# Side-chain requirements of a minibinder against a Coniochaeta cyanovirin-N domain protein

The site on this Coniochaeta cyanovirin-N domain-containing protein posed a mixed chemical problem. Built largely from loops, it presented aromatic and aliphatic side chains beside exposed backbone groups, so a binder had to cover nonpolar surface while accommodating polar atoms. All structures and binding outcomes described here were computational predictions, and none was measured.

Target sequence: MTPSLNQIARLILVFAPIAAKGQASPSPTSCADGHFIGSCAYPGLRFVDHALGMYCLNDNTAVFGYNWTWLDLDKCLTNNDGKLTPSSIGDYSSSCFNCNVSYISGVHLTCDCWNMAGTNQLQASVDLNSVIYNTNGAMGCCDQLGNKTWKGPQAG

Starting binder, a helical protein of 86 residues: NFLKDLLNSDLSDEEREIVQVLYARIGKIVNKNPGKTIKEIAEIAKDTIRKKIKEDGKDEVEDFVDEILENHLEEIVKEQKEVIFQ

Predicted complex (target, then binder):
Amino acid sequence: MTPSLNQIARLILVFAPIAAKGQASPSPTSCADGHFIGSCAYPGLRFVDHALGMYCLNDNTAVFGYNWTWLDLDKCLTNNDGKLTPSSIGDYSSSCFNCNVSYISGVHLTCDCWNMAGTNQLQASVDLNSVIYNTNGAMGCCDQLGNKTWKGPQAG
Amino acid sequence: NFLKDLLNSDLSDEEREIVQVLYARIGKIVNKNPGKTIKEIAEIAKDTIRKKIKEDGKDEVEDFVDEILENHLEEIVKEQKEVIFQ
Repeated sequence: MTPSLNQIARLILVFAPIAAKGQASPSPTSCADGHFIGSCAYPGLRFVDHALGMYCLNDNTAVFGYNWTWLDLDKCLTNNDGKLTPSSIGDYSSSCFNCNVSYISGVHLTCDCWNMAGTNQLQASVDLNSVIYNTNGAMGCCDQLGNKTWKGPQAG
Repeated sequence: NFLKDLLNSDLSDEEREIVQVLYARIGKIVNKNPGKTIKEIAEIAKDTIRKKIKEDGKDEVEDFVDEILENHLEEIVKEQKEVIFQ
């Protein structure tokens, strides 16, 4: 059976961030803690609504120690006067439109974002490698952690 | 671009998954080896990945993995060095 887009979106919505109990947590430190591209298959990325998905390596040292992970970028970025800015408040999608993720020269989210005055839309771009980290096979940003699944969506 | 072209080619779902995971694994090796040449990193990656395939008992995918490493590894390393160390 092929999972539908609704099943993927619903799954993303029901997952809460994972918090470590009883030990030093790899808790979110700051919104500028990225570097996911060094351990994730970013050219295979999927971008559905506000969710970014890809395979990322987990802490298992086997060659196939990996997970598919979905991270909701609307929990990672805000529109600060027409500029996409890392923020655990998020909500960039309420005032940024026509968004696309490219991976040609790094991994960038580009949108048309309203300025604070609401008079102009500005083309905003942010380097997601400065925002997204990989923790044990889950992408995260700030204090937000994405989900992990066994397999990602199949091609076709 | 290279991985995208390969993912769009006539691969099975399992092969598409393997190629993505190899890409990420090679990227991790690139990230650990700043200052080394494409060929030096490619040799490290080939040795590391082949050893892991054997240790993990993944004989059923060894031929496909070897095909990727022999034919595409240097191009993947080149792309990853450019993106990771920009």

In the starting model, binder helix 2 lay across the site, reaching target Y42 and P43 on one side and target V63, F64 and Y66 on the other. Each candidate carried mutations in the binder and was compared with its parent, the incumbent, meaning the best design so far.

## 1. Positions 20 and 25

Mutating Q to I at position 20 and R to Q at position 25 made the modelled interaction much weaker. Binder I20 still lay against target A41 and Y55. The shorter, neutral Q25 kept the hydrogen bond to the backbone of target V63 but lost that to A62. Neither mutation could be blamed alone.

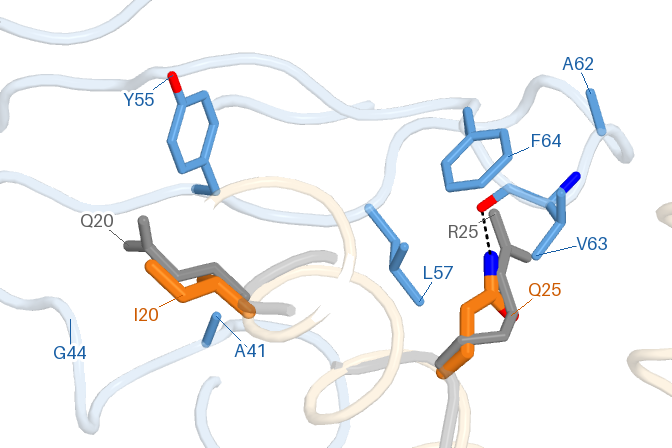
Binder Q to I at position 20 and R to Q at position 25, with old side chains gray, new ones orange and target residues, including A41, Y55 and V63, blue. Dashes in these pictures mark polar contacts in a single prediction; only those that persist from model to model count as bonds in the text.

## 2. Positions 20 and 22

The candidate with Q to N at position 20 and L to P at position 22 greatly underperformed in silico. It could not be placed reliably on the target. Binder L22 had only grazed target V63, but proline lacks a backbone NH and may have distorted helix 2.

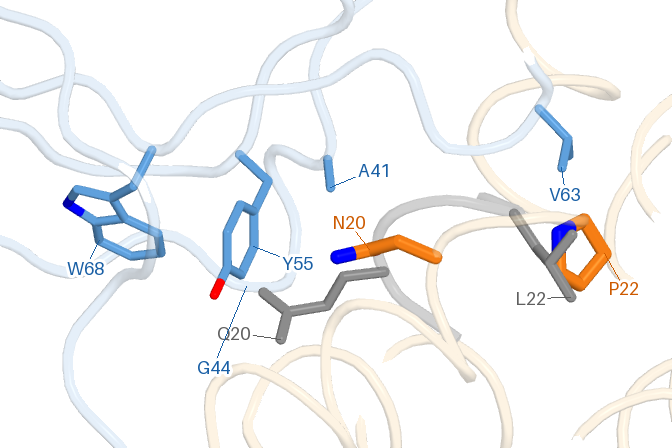
Binder Q to N at position 20 and L to P at position 22, overlaid on the incumbent's pose near target A41, Y55 and V63.

## 3. Positions 18 and 58

I to V at position 18 with K to L at position 58 was inferior by the score. Both positions touched target F64 before and after, and binder N1 gained contact with target Y103, so the contacts did not explain the decline.

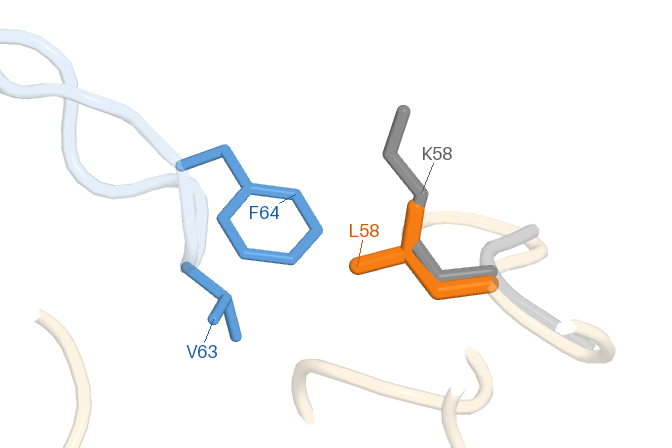
Binder K to L at position 58, beside target V63 and F64.

## 4. Positions 1 and 13

With N to E at position 1 and D to S at position 13, the modelled interaction got weaker. Position 1 lost its marginal contact with target Y103. Binder S13 hydrogen-bonded to target Q154 in place of the earlier packing, while binder R16 left target A155. The new bond, probably exposed to water, may have been worth little.

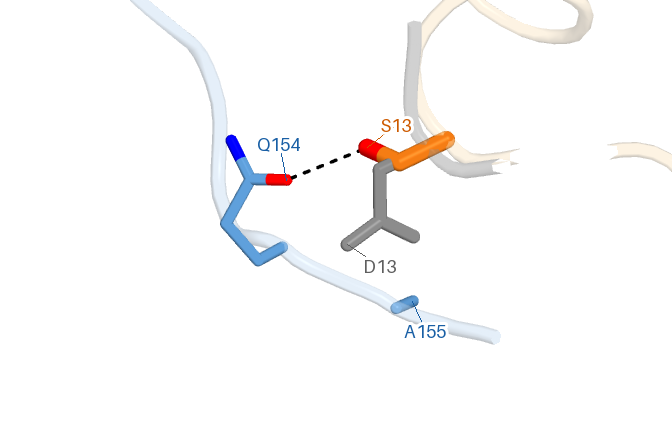
Binder D to S at position 13, beside target Q154 and A155.

## 5. Positions 25 and 49

R to K at position 25 with I to F at position 49 was far inferior by the score. Binder K25 touched target L57 and F64 but lacked arginine's bonds to the backbone of target A62 and V63. Binder F49 made no lasting target contact, and binder I53 lost target V63 and F64, suggesting that the larger ring disturbed helix 3.

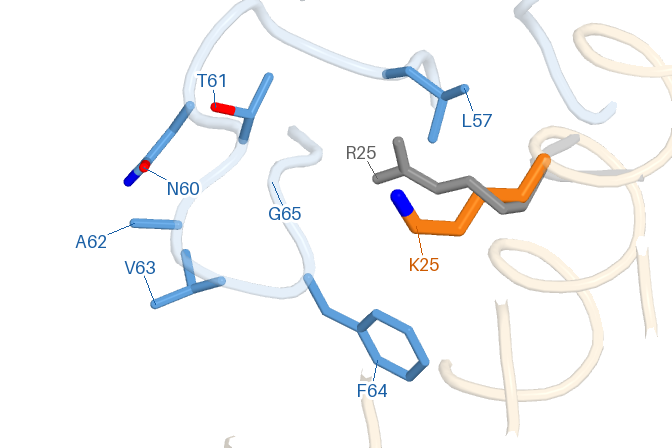
Binder R to K at position 25, with target L57 and the N60 to G65 loop.

## 6. Positions 27 and 52

Mutating G to F at position 27 and K to W at position 52 greatly weakened the modelled interaction. Binder F27 reached target I37, G38 and Y42, but the backbone hydrogen bond between binder K28 and target G38 vanished. Position 52 traded target T61 and V63 for F64. The added bulk may have shifted the binder's seating.

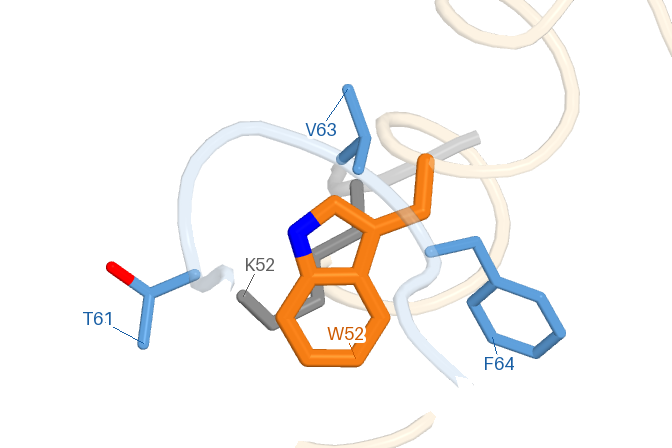
Binder K to W at position 52, near target T61, V63 and F64.

## 7. Positions 20 and 80

The candidate carrying Q to R at position 20 and Q to K at position 80 underperformed by a wide margin in silico. The glutamines had, respectively, rested on target A41 and Y55 and hydrogen-bonded to target Y42. Positive charges may have suited these uncharged surfaces poorly, although no dependable model of the complex emerged.

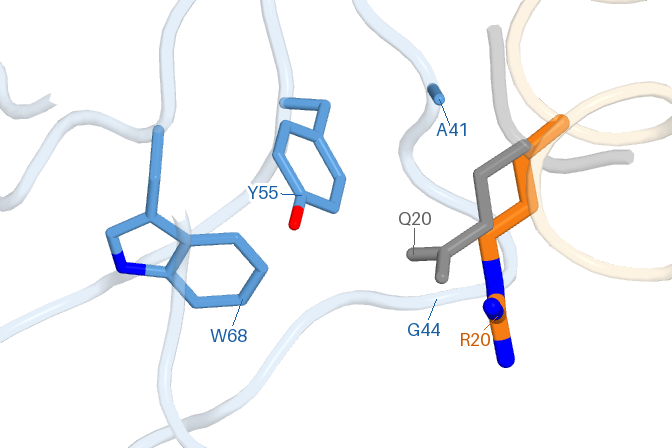
Binder Q to R at position 20, near target A41, G44, Y55 and W68.

## 8. Positions 20 and 21

Q to L at position 20 with V to I at position 21 outperformed the starting design in silico, and both mutations were carried forward. Binder L20 kept target A41 and exchanged Y55 for P43 and G44. Binder I21 reached target Y55 while retaining F64 and Y66. Together they plausibly covered the nonpolar surface better, although binder K4 lost its packing against target Y103.

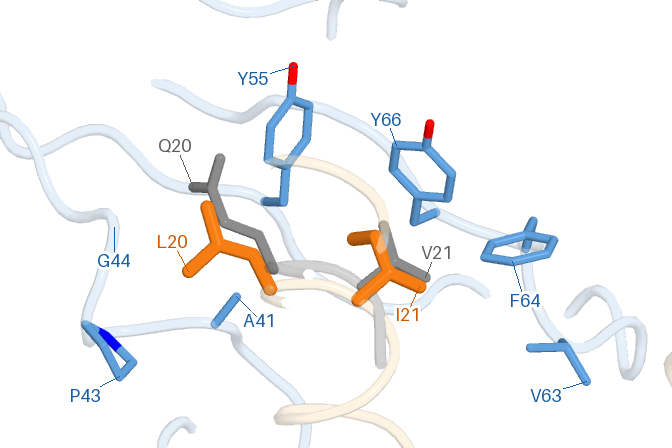
Binder Q to L at position 20 and V to I at position 21, with target A41, P43, Y55, F64 and Y66.

## 9. Positions 21 and 24

I to L at position 21 with A to N at position 24 was far inferior to the new incumbent by the score. Its placement was uncertain. Binder A24 had nestled against target C40, A41 and L57, where a larger, polar amide probably fitted badly, though the reshaped position 21 may also have mattered.

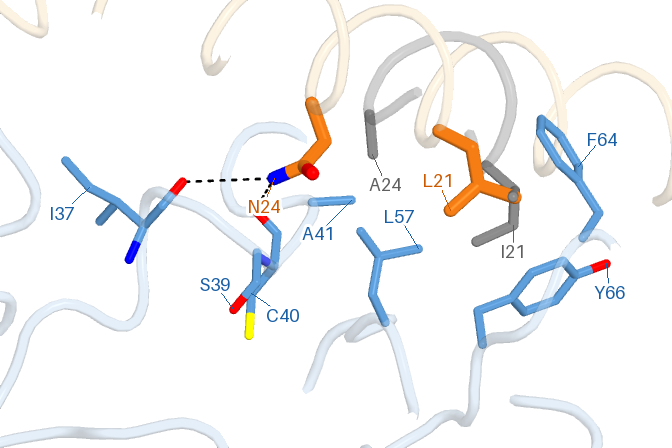
Binder I to L at position 21 and A to N at position 24, near target C40, A41, L57 and Y66.

## 10. Positions 21 and 80

The modelled interaction became much weaker with I to F at position 21 and Q to M at position 80. Binder F21 kept target F64 and Y66 but lost Y55, and binder E17 stopped packing against target Y66, perhaps crowded by the ring. Binder M80 touched target Y42 without glutamine's hydrogen bond, and binder Y23 lost that residue altogether.

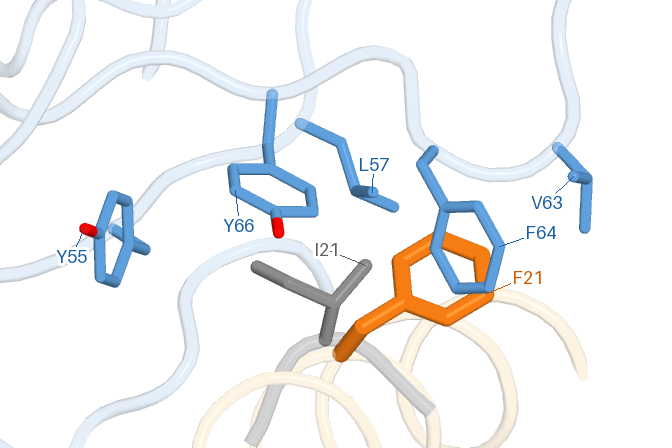
Binder I to F at position 21, among target Y55, F64 and Y66.

## 11. Positions 24 and 25

A to E at position 24 with R to Y at position 25 underperformed severely in silico. No trustworthy arrangement was predicted. Glutamate probably forced a charge into alanine's small niche, and tyrosine was unlikely to reproduce arginine's bonds to the backbone of target A62 and V63.

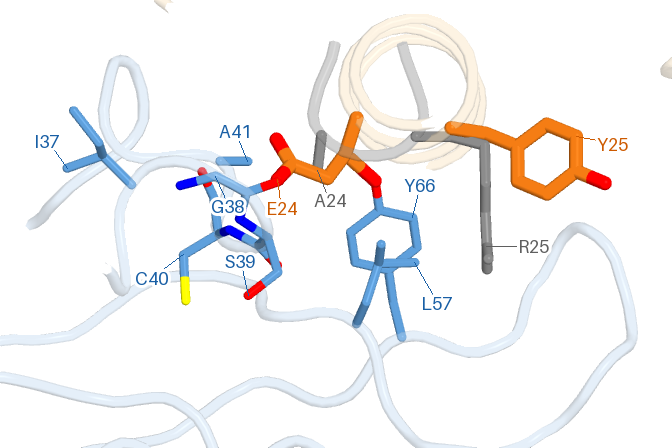
Binder A to E at position 24 and R to Y at position 25, near target C40, A41 and L57.

## 12. Positions 18 and 80

Mutating I to L at position 18 and Q to D at position 80 gave a candidate far inferior by the score. Binder L18 still touched target F64, and binder D80 still bonded to target Y42. However, binder I21 lost target F64, and binder V83 moved from target I37 to Y42. These modest shifts did not readily explain so large a decline.

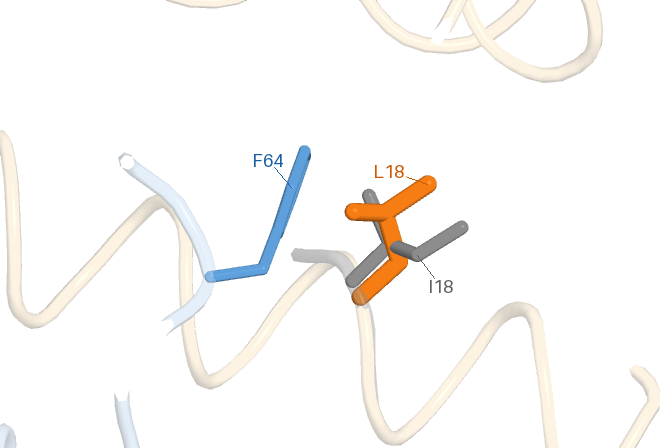
Binder I to L at position 18, beside target F64.

## 13. Positions 4 and 7

K to M at position 4 with L to H at position 7 roughly matched the incumbent in silico and was not retained. Their faint contacts with target Y103 and P43, respectively, disappeared. So did the hydrogen bond from binder Y23 to target Y42, suggesting that it was dispensable.

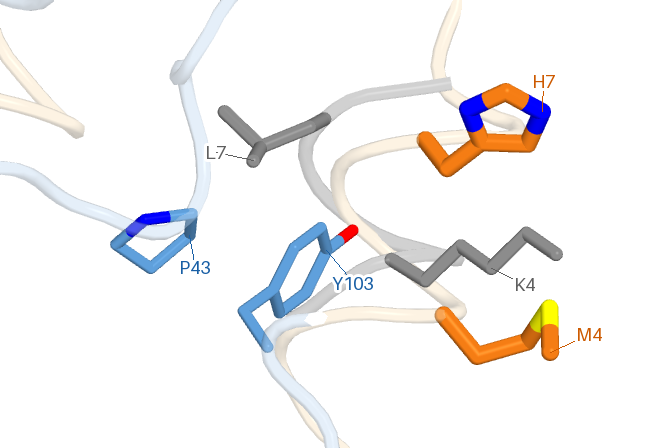
Binder K to M at position 4 and L to H at position 7, near target P43 and Y103.

## 14. Positions 28 and 84

K to N at position 28 with I to V at position 84 underperformed in silico. Binder N28 preserved the backbone bond to target G38 and the contact with L57, while position 84 lost only glancing contacts with target I37 and G38. The cause was unclear from these changes.

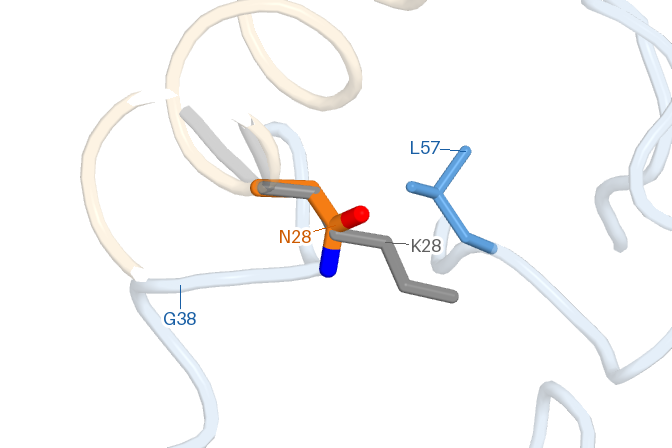
Binder K to N at position 28, beside target G38 and L57.

## 15. Positions 21 and 25

With I to A at position 21 and R to V at position 25, the modelled interaction weakened. Binder A21 no longer reached target Y55, and binder V25 kept only target L57, with no hydrogen bonds to the loop. The smaller side chains probably left the centre underfilled. Binder Q80 also lost its bond to target Y42.

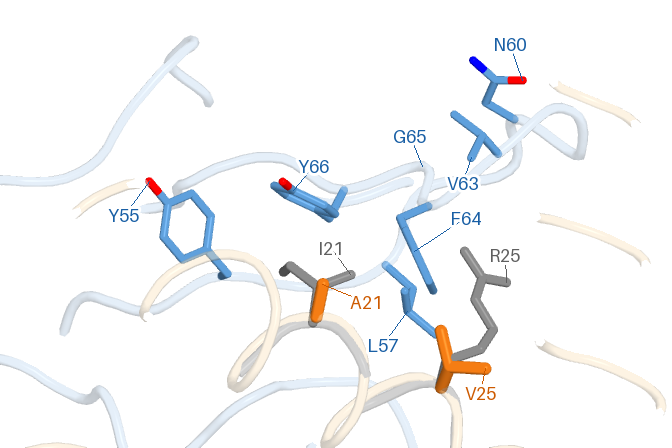
Binder I to A at position 21 and R to V at position 25, with target Y55, L57, V63 and Y66.

## 16. Positions 3 and 23

The candidate with L to F at position 3 and Y to I at position 23 was superior by the score and became the incumbent. Binder F3 covered target Y42 as well as P43, while binder I23 kept target P43 and gave up Y42. Binder Q80 and V83 gained packing against target Y42, and binder N1 reached target I104. Nonpolar enclosure of that tyrosine apparently outweighed the lost hydrogen bond, although neither mutation was tested alone.

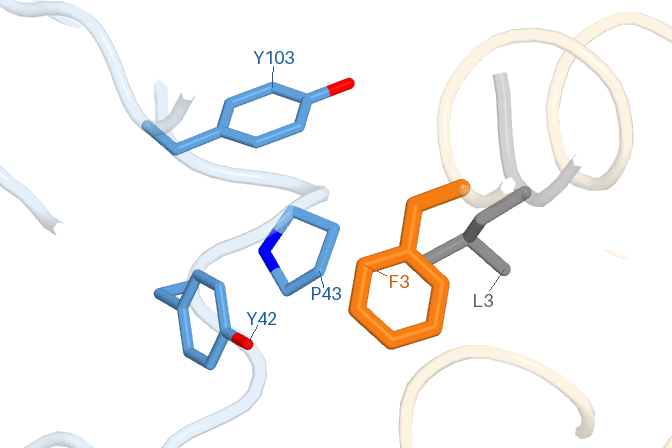
Binder L to F at position 3, near target Y42, P43 and Y103.

## 17. Positions 25 and 52

R to K at position 25 with K to E at position 52 left the modelled interaction about unchanged, and the incumbent stood. Position 25 lost its bonds to the backbone of target N60, A62, V63 and G65, and position 52 its bond to target T61, yet both still touched target V63. Those bonds thus seemed inessential here. The decline in candidate 5 may instead have reflected binder F49 or the different surrounding sequence.

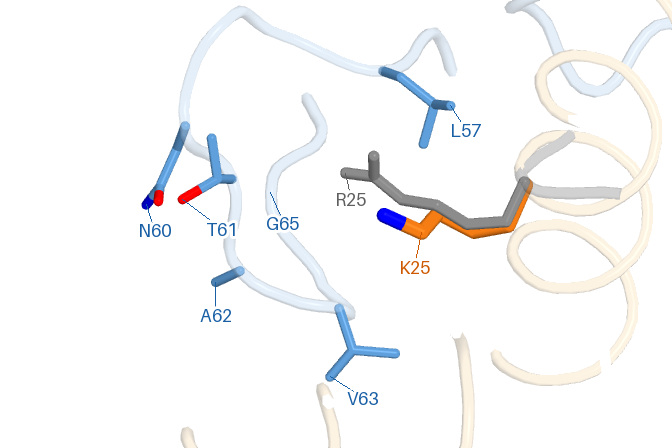
Binder R to K at position 25, with target L57, N60, A62, V63 and G65.

## The best design and what the predictions favored

Candidate 16 was best overall, far superior to the start by the score and with a confidently predicted interface. It combined L to F at position 3, Q to L at position 20, V to I at position 21 and Y to I at position 23.

Final sequence: NFFKDLLNSDLSDEEREIVLILIARIGKIVNKNPGKTIKEIAEIAKDTIRKKIKEDGKDEVEDFVDEILENHLEEIVKEQKEVIFQ

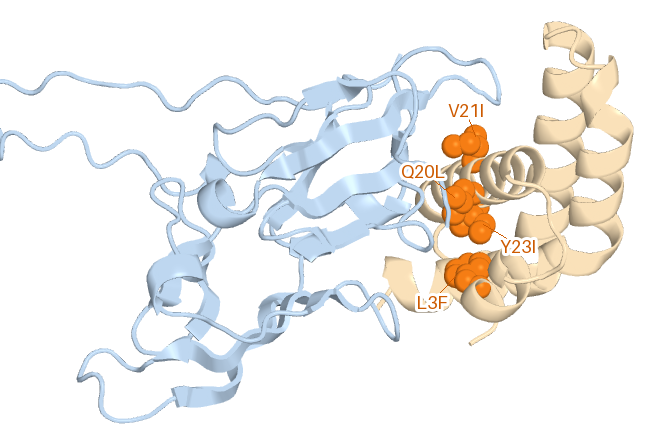
The final complex, with the target pale blue, the binder pale orange and side chains that differ from the start as orange spheres.

Because mutations came in pairs, preferences at single positions remained inferences. The predictions favored an aliphatic face on binder helix 2: L20 and I23 against target P43, I21 among target Y55, F64 and Y66, and a small A24 against target C40, A41 and L57. They also favored surrounding target Y42 with binder F3, Q80 and V83. Binder I18 and I53 covered target F64, while binder E17, never mutated, bonded to target Y55 and Y66 and paired with target K151. At binder position 25, a long cationic side chain fared best, either arginine or, in one setting, lysine.

Hydrophobicity alone was insufficient, since candidates with binder I20 or F21 fell far behind in silico. The predictions also disfavored candidates with proline in helix 2, larger polar residues at position 24, charge at positions 20 or 80, or bulky aromatics at positions 27, 49 or 52.